# Fitting a minibinder to a helicase associated domain

The site studied here posed a problem of mixed chemistry. Arginines, which offer charge and hydrogen bonds, lay among aromatic and aliphatic side chains, which offer surfaces for packing, and a binder had to accommodate both. The target was a helicase associated domain-containing protein from Streptomyces erythrochromogenes, and the binder was a 93-residue miniprotein. All structures and binding changes below were computed by modelling the interface, and none was measured.

Target sequence: MNGRKRHLPRPPGETPAERRAALWDRNLGIAARYAAEHGHLHVPTGCIAEGLRLDAWLYRQRRAWRNGQLTPRQQAALTELGVAVEAPSASMQVPAAGDPG

Starting binder: MSEIVREALEFLGRLYSDKQIYKIGDYYKLVLDRPSPEEKEEFEKMIDKFYDEFDPYDDDSPIDLYIGDGKLPAYVKEEYFEEFLRLRREAKR

In silico complex, binder last:
Amino acid sequence: MNGRKRHLPRPPGETPAERRAALWDRNLGIAARYAAEHGHLHVPTGCIAEGLRLDAWLYRQRRAWRNGQLTPRQQAALTELGVAVEAPSASMQVPAAGDPG
Amino acid sequence: MSEIVREALEFLGRLYSDKQIYKIGDYYKLVLDRPSPEEKEEFEKMIDKFYDEFDPYDDDSPIDLYIGDGKLPAYVKEEYFEEFLRLRREAKR
């Protein structure tokens, strides 16, 4: 049905969460292709790959990881590409916000 | 244009000279090689504020800011660069 389109199509009724996940997966693919070409993900400052500000994107992923904002699937995917992981500080633990309803 | 994007553009306009700005594809890259401790601290606060409001996973973001190798790099999408220059000029008045 869909041809060899380079853009990520938007299915009807896509939720914001579904769109976010699809975009994240697209960006991971860009990082994966960079790693395959170069053998690493030590991206130089100013690197734009396939229209993605890859240096900035990787910084944001490491920040999100430190802040506990990545899912285990996302952490595993980044680890497979060689992104260094740094565990959150054990001295600070964000309590789960209860759902009052 | 959102309020947080305007604020970030005004912030960036105060930090970079014309010699620190160059075009790469559909973006302008801004690089501050030797930031003062004050500049670095303010940059970190702007990063937190911006990404607290703006989706950090959106590859359509009008700007990016980050810290790497002791430098303060930023990106401004081409379509927002005229607004960046306008805001910078207005801040000098």
């Amino acid at each position: 049905m869909n041809g060899r389109k380079r853009h990520l199509p938007r299915p009807p009724g896509e939720t914001p969460a579904e769109r976010r996940a699809a975009l994240w997966d697209r960006n991971l693919g860009i990082a994966a292709r960079y790693a395959a070409e170069h053998g690493h993900l030590h991206v130089p400052t100013g690197c734009i790959a396939e229209g993605l500000r890859l240096d900035a994107w990787l910084y944001r992923q490491r920040r999100a990881w430190r802040n506990g904002q990545l899912t285990p699937r996302q952490q595993a995917a980044l680890t497979e590409l060689g992104v260094a992981v740094e565990a959150p500080s054990a001295s600070m633990q964000v309590p789960a916000a209860g759902d009052p309803g | 244009m959102s309020e947080i994007v305007r604020e970030a553009l005004e912030f960036l306009g105060r930090l970079y000279s014309d010699k620190q700005i160059y075009k790469i594809g559909d973006y302008y890259k801004l690089v501050l090689d030797r930031p003062s401790p004050e500049e670095k601290e303010e940059f970190e606060k702007m990063i937190d504020k911006f990404y607290d409001e703006f989706d950090p996973y959106d590859d359509d973001s009008p700007i990016d800011l980050y810290i790497g190798d002791g430098k303060l790099p930023a990106y401004v999408k081409e379509e927002y660069f005229e607004e960046f220059l306008r805001l910078r000029r207005e801040a000098k008045r």

Each step mutated the incumbent, the best binder so far, and was judged against it.

## 1. Position 75

With arginine in place of Tyr75, predicted affinity fell sharply. This strand tyrosine had packed against target Arg53, Asp55 and Ala56 and hydrogen-bonded to the aspartate, but the variant could not be docked reliably. Arginine probably suffered from losing the ring and bringing positive charge near target Arg53.

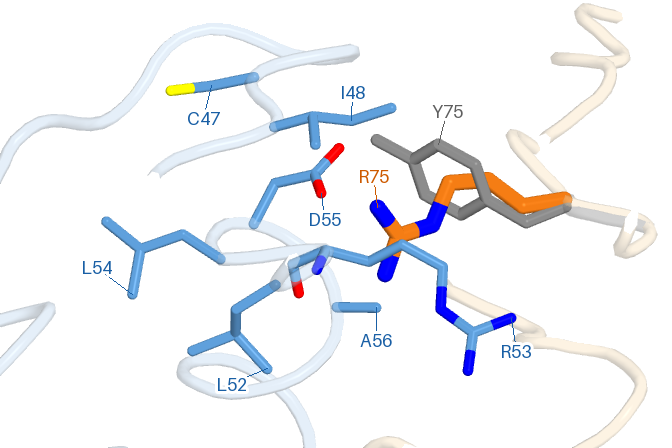
Arginine in place of Tyr75, overlaid on the earlier pose near target Arg53, Asp55 and Ala56, with the old side chain gray, the new one orange and target residues blue. Here and below, any dashes link polar atoms that lie close in one sampled model; the text goes by what most predictions agree on, which may be fewer bonds.

## 2. Position 67

Proline in place of Ile67 raised predicted affinity and was carried forward. The loop isoleucine had only grazed target Tyr59, whereas proline packed against it, and binder Tyr51 gained contact with target Arg63. Proline stacks well on aromatic rings and may also have steadied the loop.

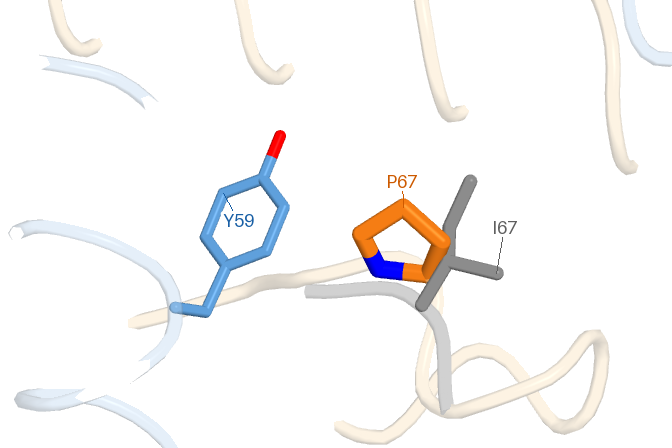
Proline in place of Ile67 beside target Tyr59, with the old binder overlaid on the new pose.

## 3. Position 64

Glycine in place of Asp64 caused a large fall in predicted affinity. From its strand, the aspartate had formed salt bridges with target Arg53 and Arg60 and packed against Ala56. No dependable pose remained, plausibly because glycine removed the charge that paired with those arginines and loosened the strand.

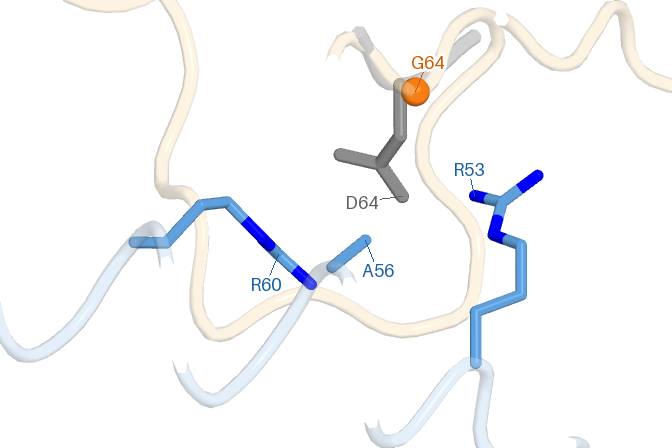
Glycine in place of Asp64, overlaid on the earlier pose near target Arg53, Ala56 and Arg60.

## 4. Position 40

Predicted affinity fell steeply with glutamate in place of Lys40. The lysine, in the binder's second helix, had made no lasting contact with the target, yet the variant's placement became uncertain. The contacts did not explain this result.

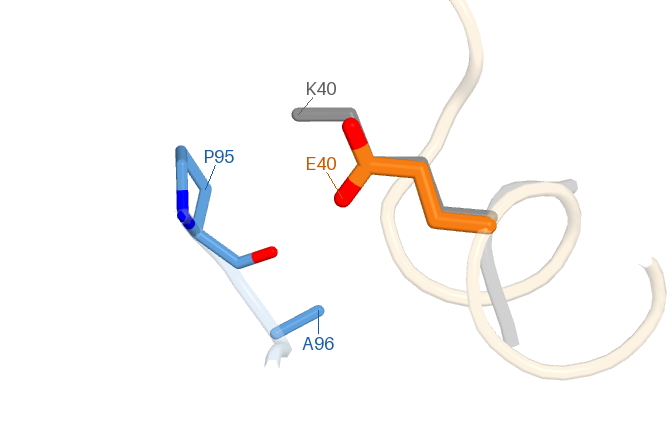
Glutamate in place of Lys40, overlaid on the earlier pose near target Pro95 and Ala96.

## 5. Positions 56 and 67

Tryptophan in place of both Pro56 and Pro67 lowered predicted affinity greatly. These loop prolines had rested against target Arg60 and Tyr59, respectively, and the model found no convincing arrangement without them. Added bulk or freer loops could have been responsible, but neither mutation was tested alone.

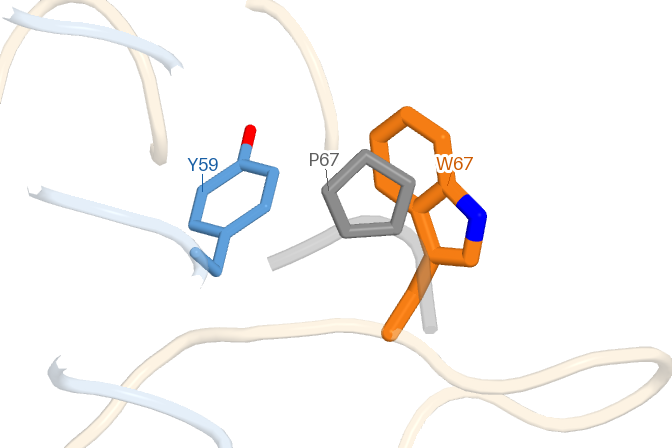
Tryptophan in place of Pro67 near target Tyr59.

## 6. Positions 56 and 75

With valine in place of Pro56 and leucine in place of Tyr75, predicted affinity dropped far below the incumbent's. The proline had packed on target Arg60, while the tyrosine had hydrogen-bonded to target Asp55 and the Gly46 backbone. The variant had no trustworthy pose. Leucine cannot make those side-chain bonds, though the valine may have contributed too.

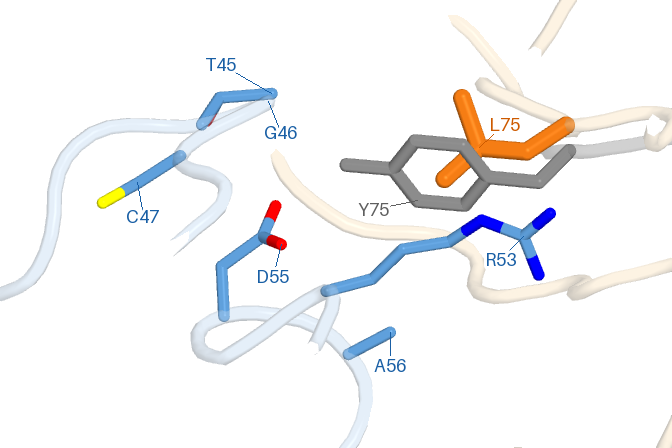
Leucine in place of Tyr75 near target Gly46, Arg53, Asp55 and Ala56.

## 7. Position 65

Methionine in place of Leu65 brought a large fall in predicted affinity. Both side chains merely brushed target Tyr59 from their strand, and binder Tyr57 even gained contacts with target Gln69 and Leu70. The contacts left the loss unexplained.

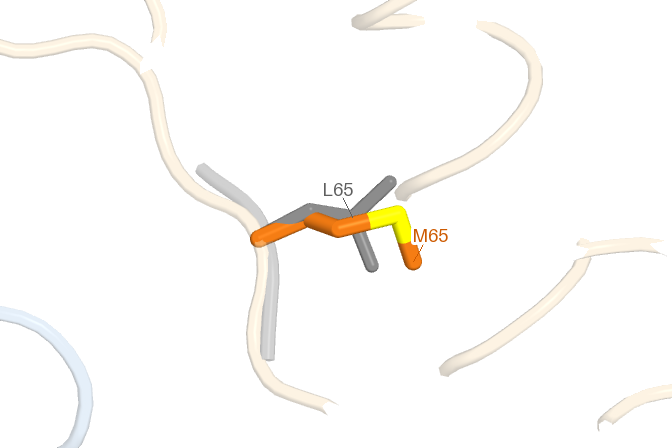
Methionine in place of Leu65, with no target residue close enough to draw.

## 8. Position 47

Predicted affinity fell heavily with glutamine in place of Ile47. The isoleucine had packed against target Tyr59 from the second helix, and the variant could not be placed with confidence. A polar amide was presumably a poor substitute in this hydrophobic spot.

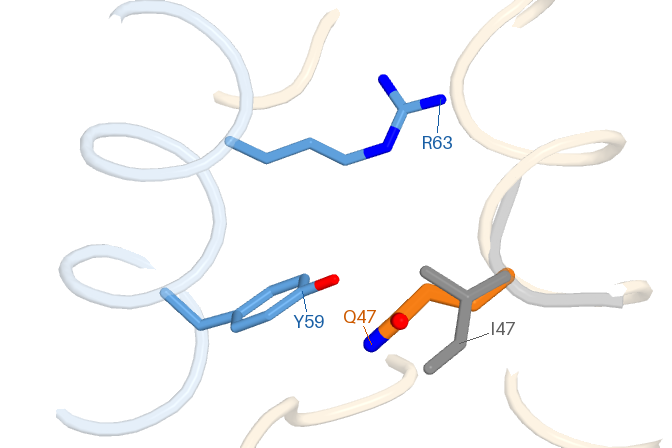
Glutamine in place of Ile47, overlaid on the earlier pose near target Tyr59 and Arg63.

## 9. Position 31

Arginine in place of Val31 lowered predicted affinity. Old and new loop residues alike made only glancing contact with target Thr45, so the contacts offered no clear cause.

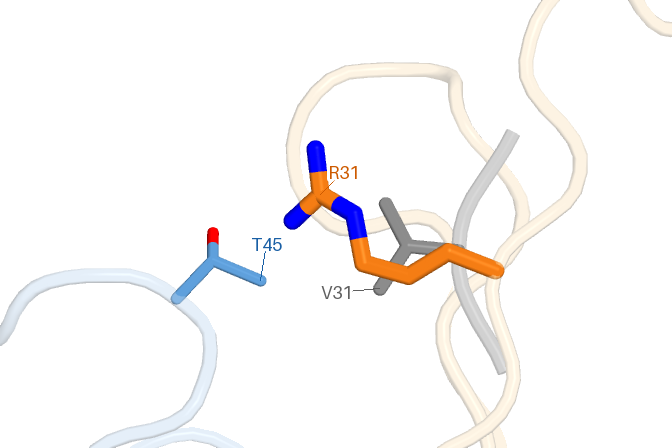
Arginine in place of Val31 near target Thr45.

## 10. Position 55

Tryptophan in place of the binder's Asp55 left predicted affinity about level, and the incumbent stayed. A salt bridge from this loop to target Arg20 gave way to a faint touch on target Gln69, and binder Asp64 stopped packing on target Arg53. That salt bridge therefore seemed dispensable.

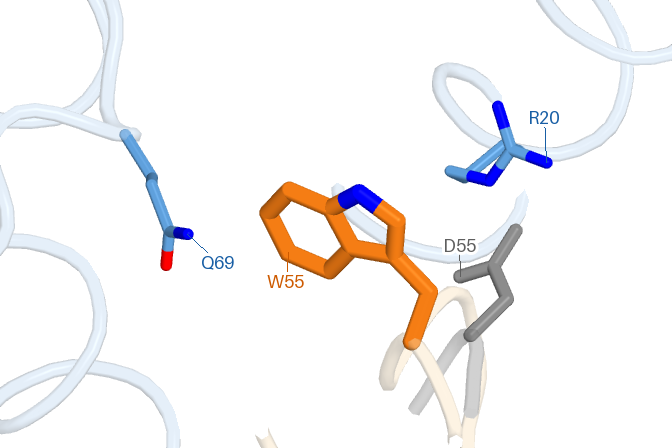
Tryptophan in place of binder Asp55 near target Arg20 and Gln69.

## 11. Positions 40 and 66

Leucine in place of Lys40, together with histidine in place of Tyr66, sent predicted affinity sharply down. The loop tyrosine had hydrogen-bonded to target Asp55 and packed against it, Ala56 and Tyr59. No reliable pose emerged. Histidine may have been too short, but position 40, despite lacking steady contacts, had already proved sensitive in step 4.

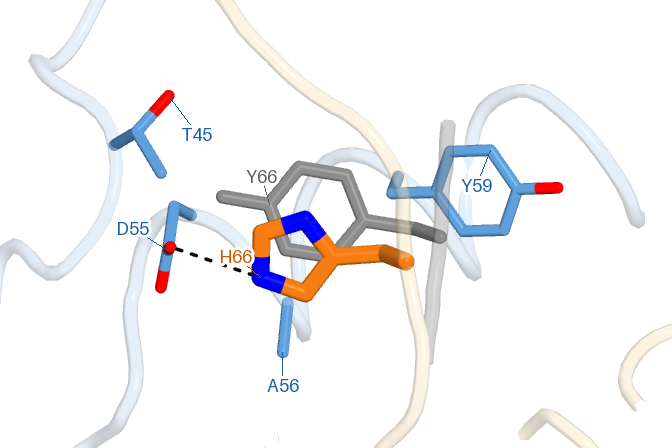
Histidine in place of Tyr66 near target Asp55, Ala56 and Tyr59.

## 12. Position 57

Predicted affinity rose with asparagine in place of Tyr57, and this variant became the incumbent. The loop tyrosine had packed on target Arg20. Asparagine instead lay against target Leu23 and Trp24, hydrogen-bonded to target Trp57 and made a backbone hydrogen bond to target Asn27.

The whole pose shifted. Binder Tyr27 gained a hydrogen bond to target Arg53, and binder Lys29 gained one to target Thr45 plus a salt bridge to target Asp55. Meanwhile, binder Ile47, Asp48 and Tyr51 lost their respective contacts with target Tyr59, Arg63 and Arg60. The small amide apparently allowed a seating that outweighed those losses.

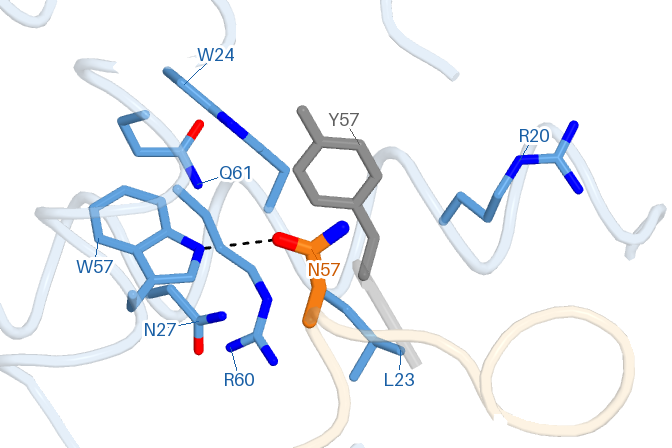
Asparagine in place of Tyr57 among target Arg20, Leu23, Trp24, Asn27 and Trp57.

## 13. Position 24

Valine in place of Ile24 reduced predicted affinity greatly. Isoleucine had reached from the first strand to target Gly46 and Ile48, whereas valine reached only Ile48. The extra carbon probably mattered for packing, and a new contact between binder Asp59 and target Arg26 did not compensate.

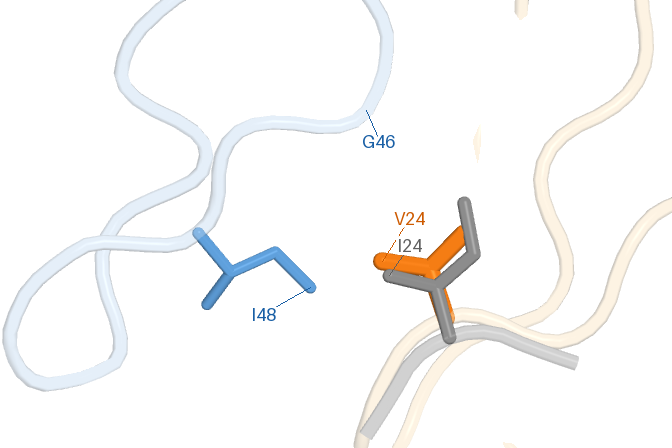
Valine in place of Ile24 near target Gly46 and Ile48.

## 14. Positions 55 and 59

With phenylalanine in place of binder Asp55 and methionine in place of Asp59, predicted affinity plunged. The first aspartate had packed on target Leu23. The second had formed a salt bridge with target Arg26, packed on Leu52 and made a backbone hydrogen bond to Arg53. The variant's docking was uncertain, perhaps because the loop had become too hydrophobic, though the separate effects were unknown.

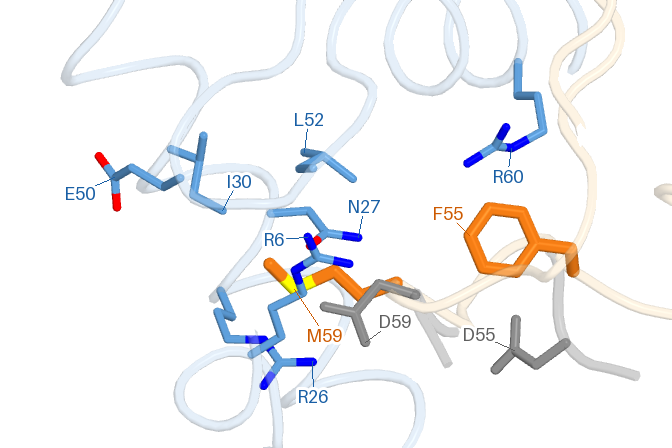
Methionine in place of Asp59 and phenylalanine in place of binder Asp55, with target Arg26, Asn27, Leu52 and Arg60.

## 15. Positions 27 and 59

Tryptophan in place of Tyr27 and asparagine in place of Asp59 raised predicted affinity, and both were kept. On its strand, tryptophan retained the packing against target Ile48 and Arg53 but lost tyrosine's hydrogen bond. Asparagine exchanged the salt bridge with target Arg26 for a hydrogen bond to target Asn27, preserving the Leu52 and Arg53 contacts. Binder Asp64 lost its packing on target Arg53. The broader ring, the neutral amide or both could have helped.

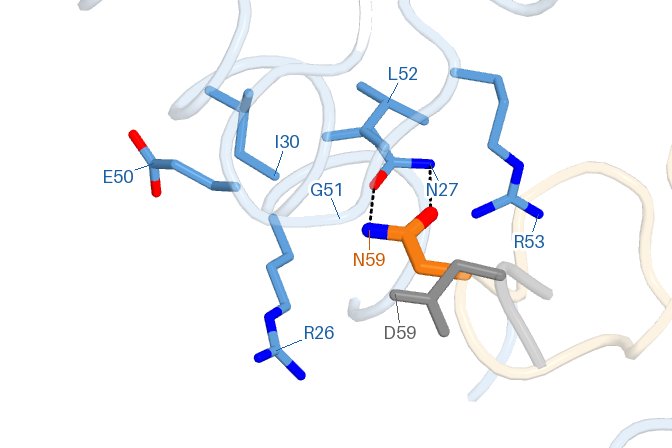
Asparagine in place of Asp59 near target Arg26, Asn27, Leu52 and Arg53.

## 16. Position 22

Arginine in place of Tyr22 left predicted affinity essentially unchanged, so the incumbent stood. Neither residue engaged the target steadily from the first strand, consistent with a position outside the interface.

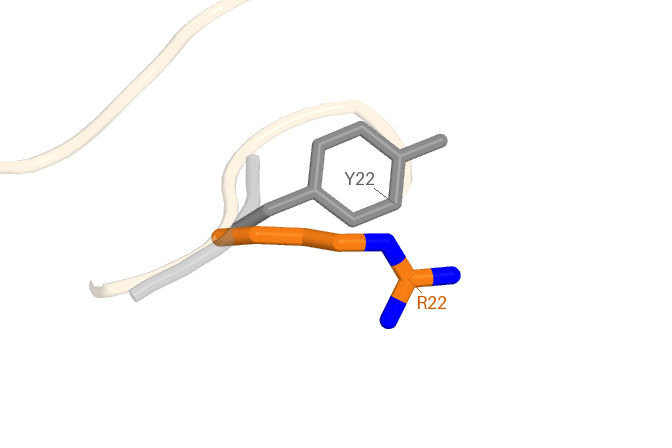
Arginine in place of Tyr22, with no target residue near enough to draw.

## What this target wants from a binder

The best design came from step 15 and carried Trp27, Asn57, Asn59 and Pro67. Its interface was modelled confidently, and its predicted affinity was far above the start's.

Final binder: MSEIVREALEFLGRLYSDKQIYKIGDWYKLVLDRPSPEEKEEFEKMIDKFYDEFDPNDNDSPIDLYPGDGKLPAYVKEEYFEEFLRLRREAKR

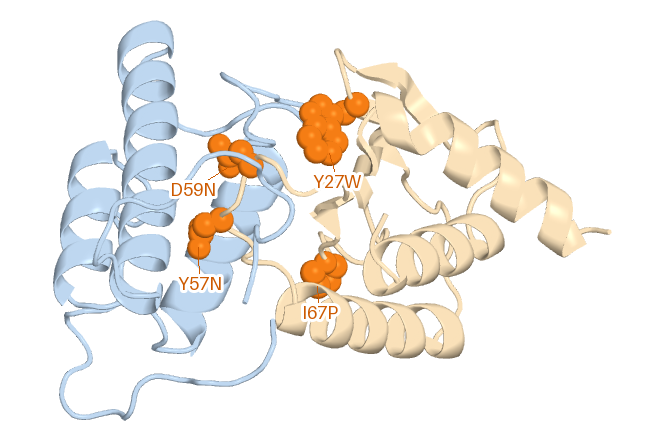
The final complex, with the target pale blue, the binder pale orange and side chains that differ from the start as orange spheres.

The predictions favored a carboxylate at binder position 64 between target Arg53 and Arg60, with Tyr66 and Tyr75 hydrogen-bonding to target Asp55 and Lys29 pairing with its charge. For packing, they favored isoleucine at 24 and an aromatic ring at 27 against target Ile48, and prolines at 56 and 67 against target Arg60 and Tyr59. Near target Asn27 they favored small amides at 57 and 59, although only Asn57 was tested alone.

The changes to avoid, by these predictions, were stripping the side chain from 64, shortening Ile24, putting arginine at 31 or 75, and making Ile47 polar. Lys40 and Leu65 were also best left alone, even though their contacts gave little warning of their sensitivity.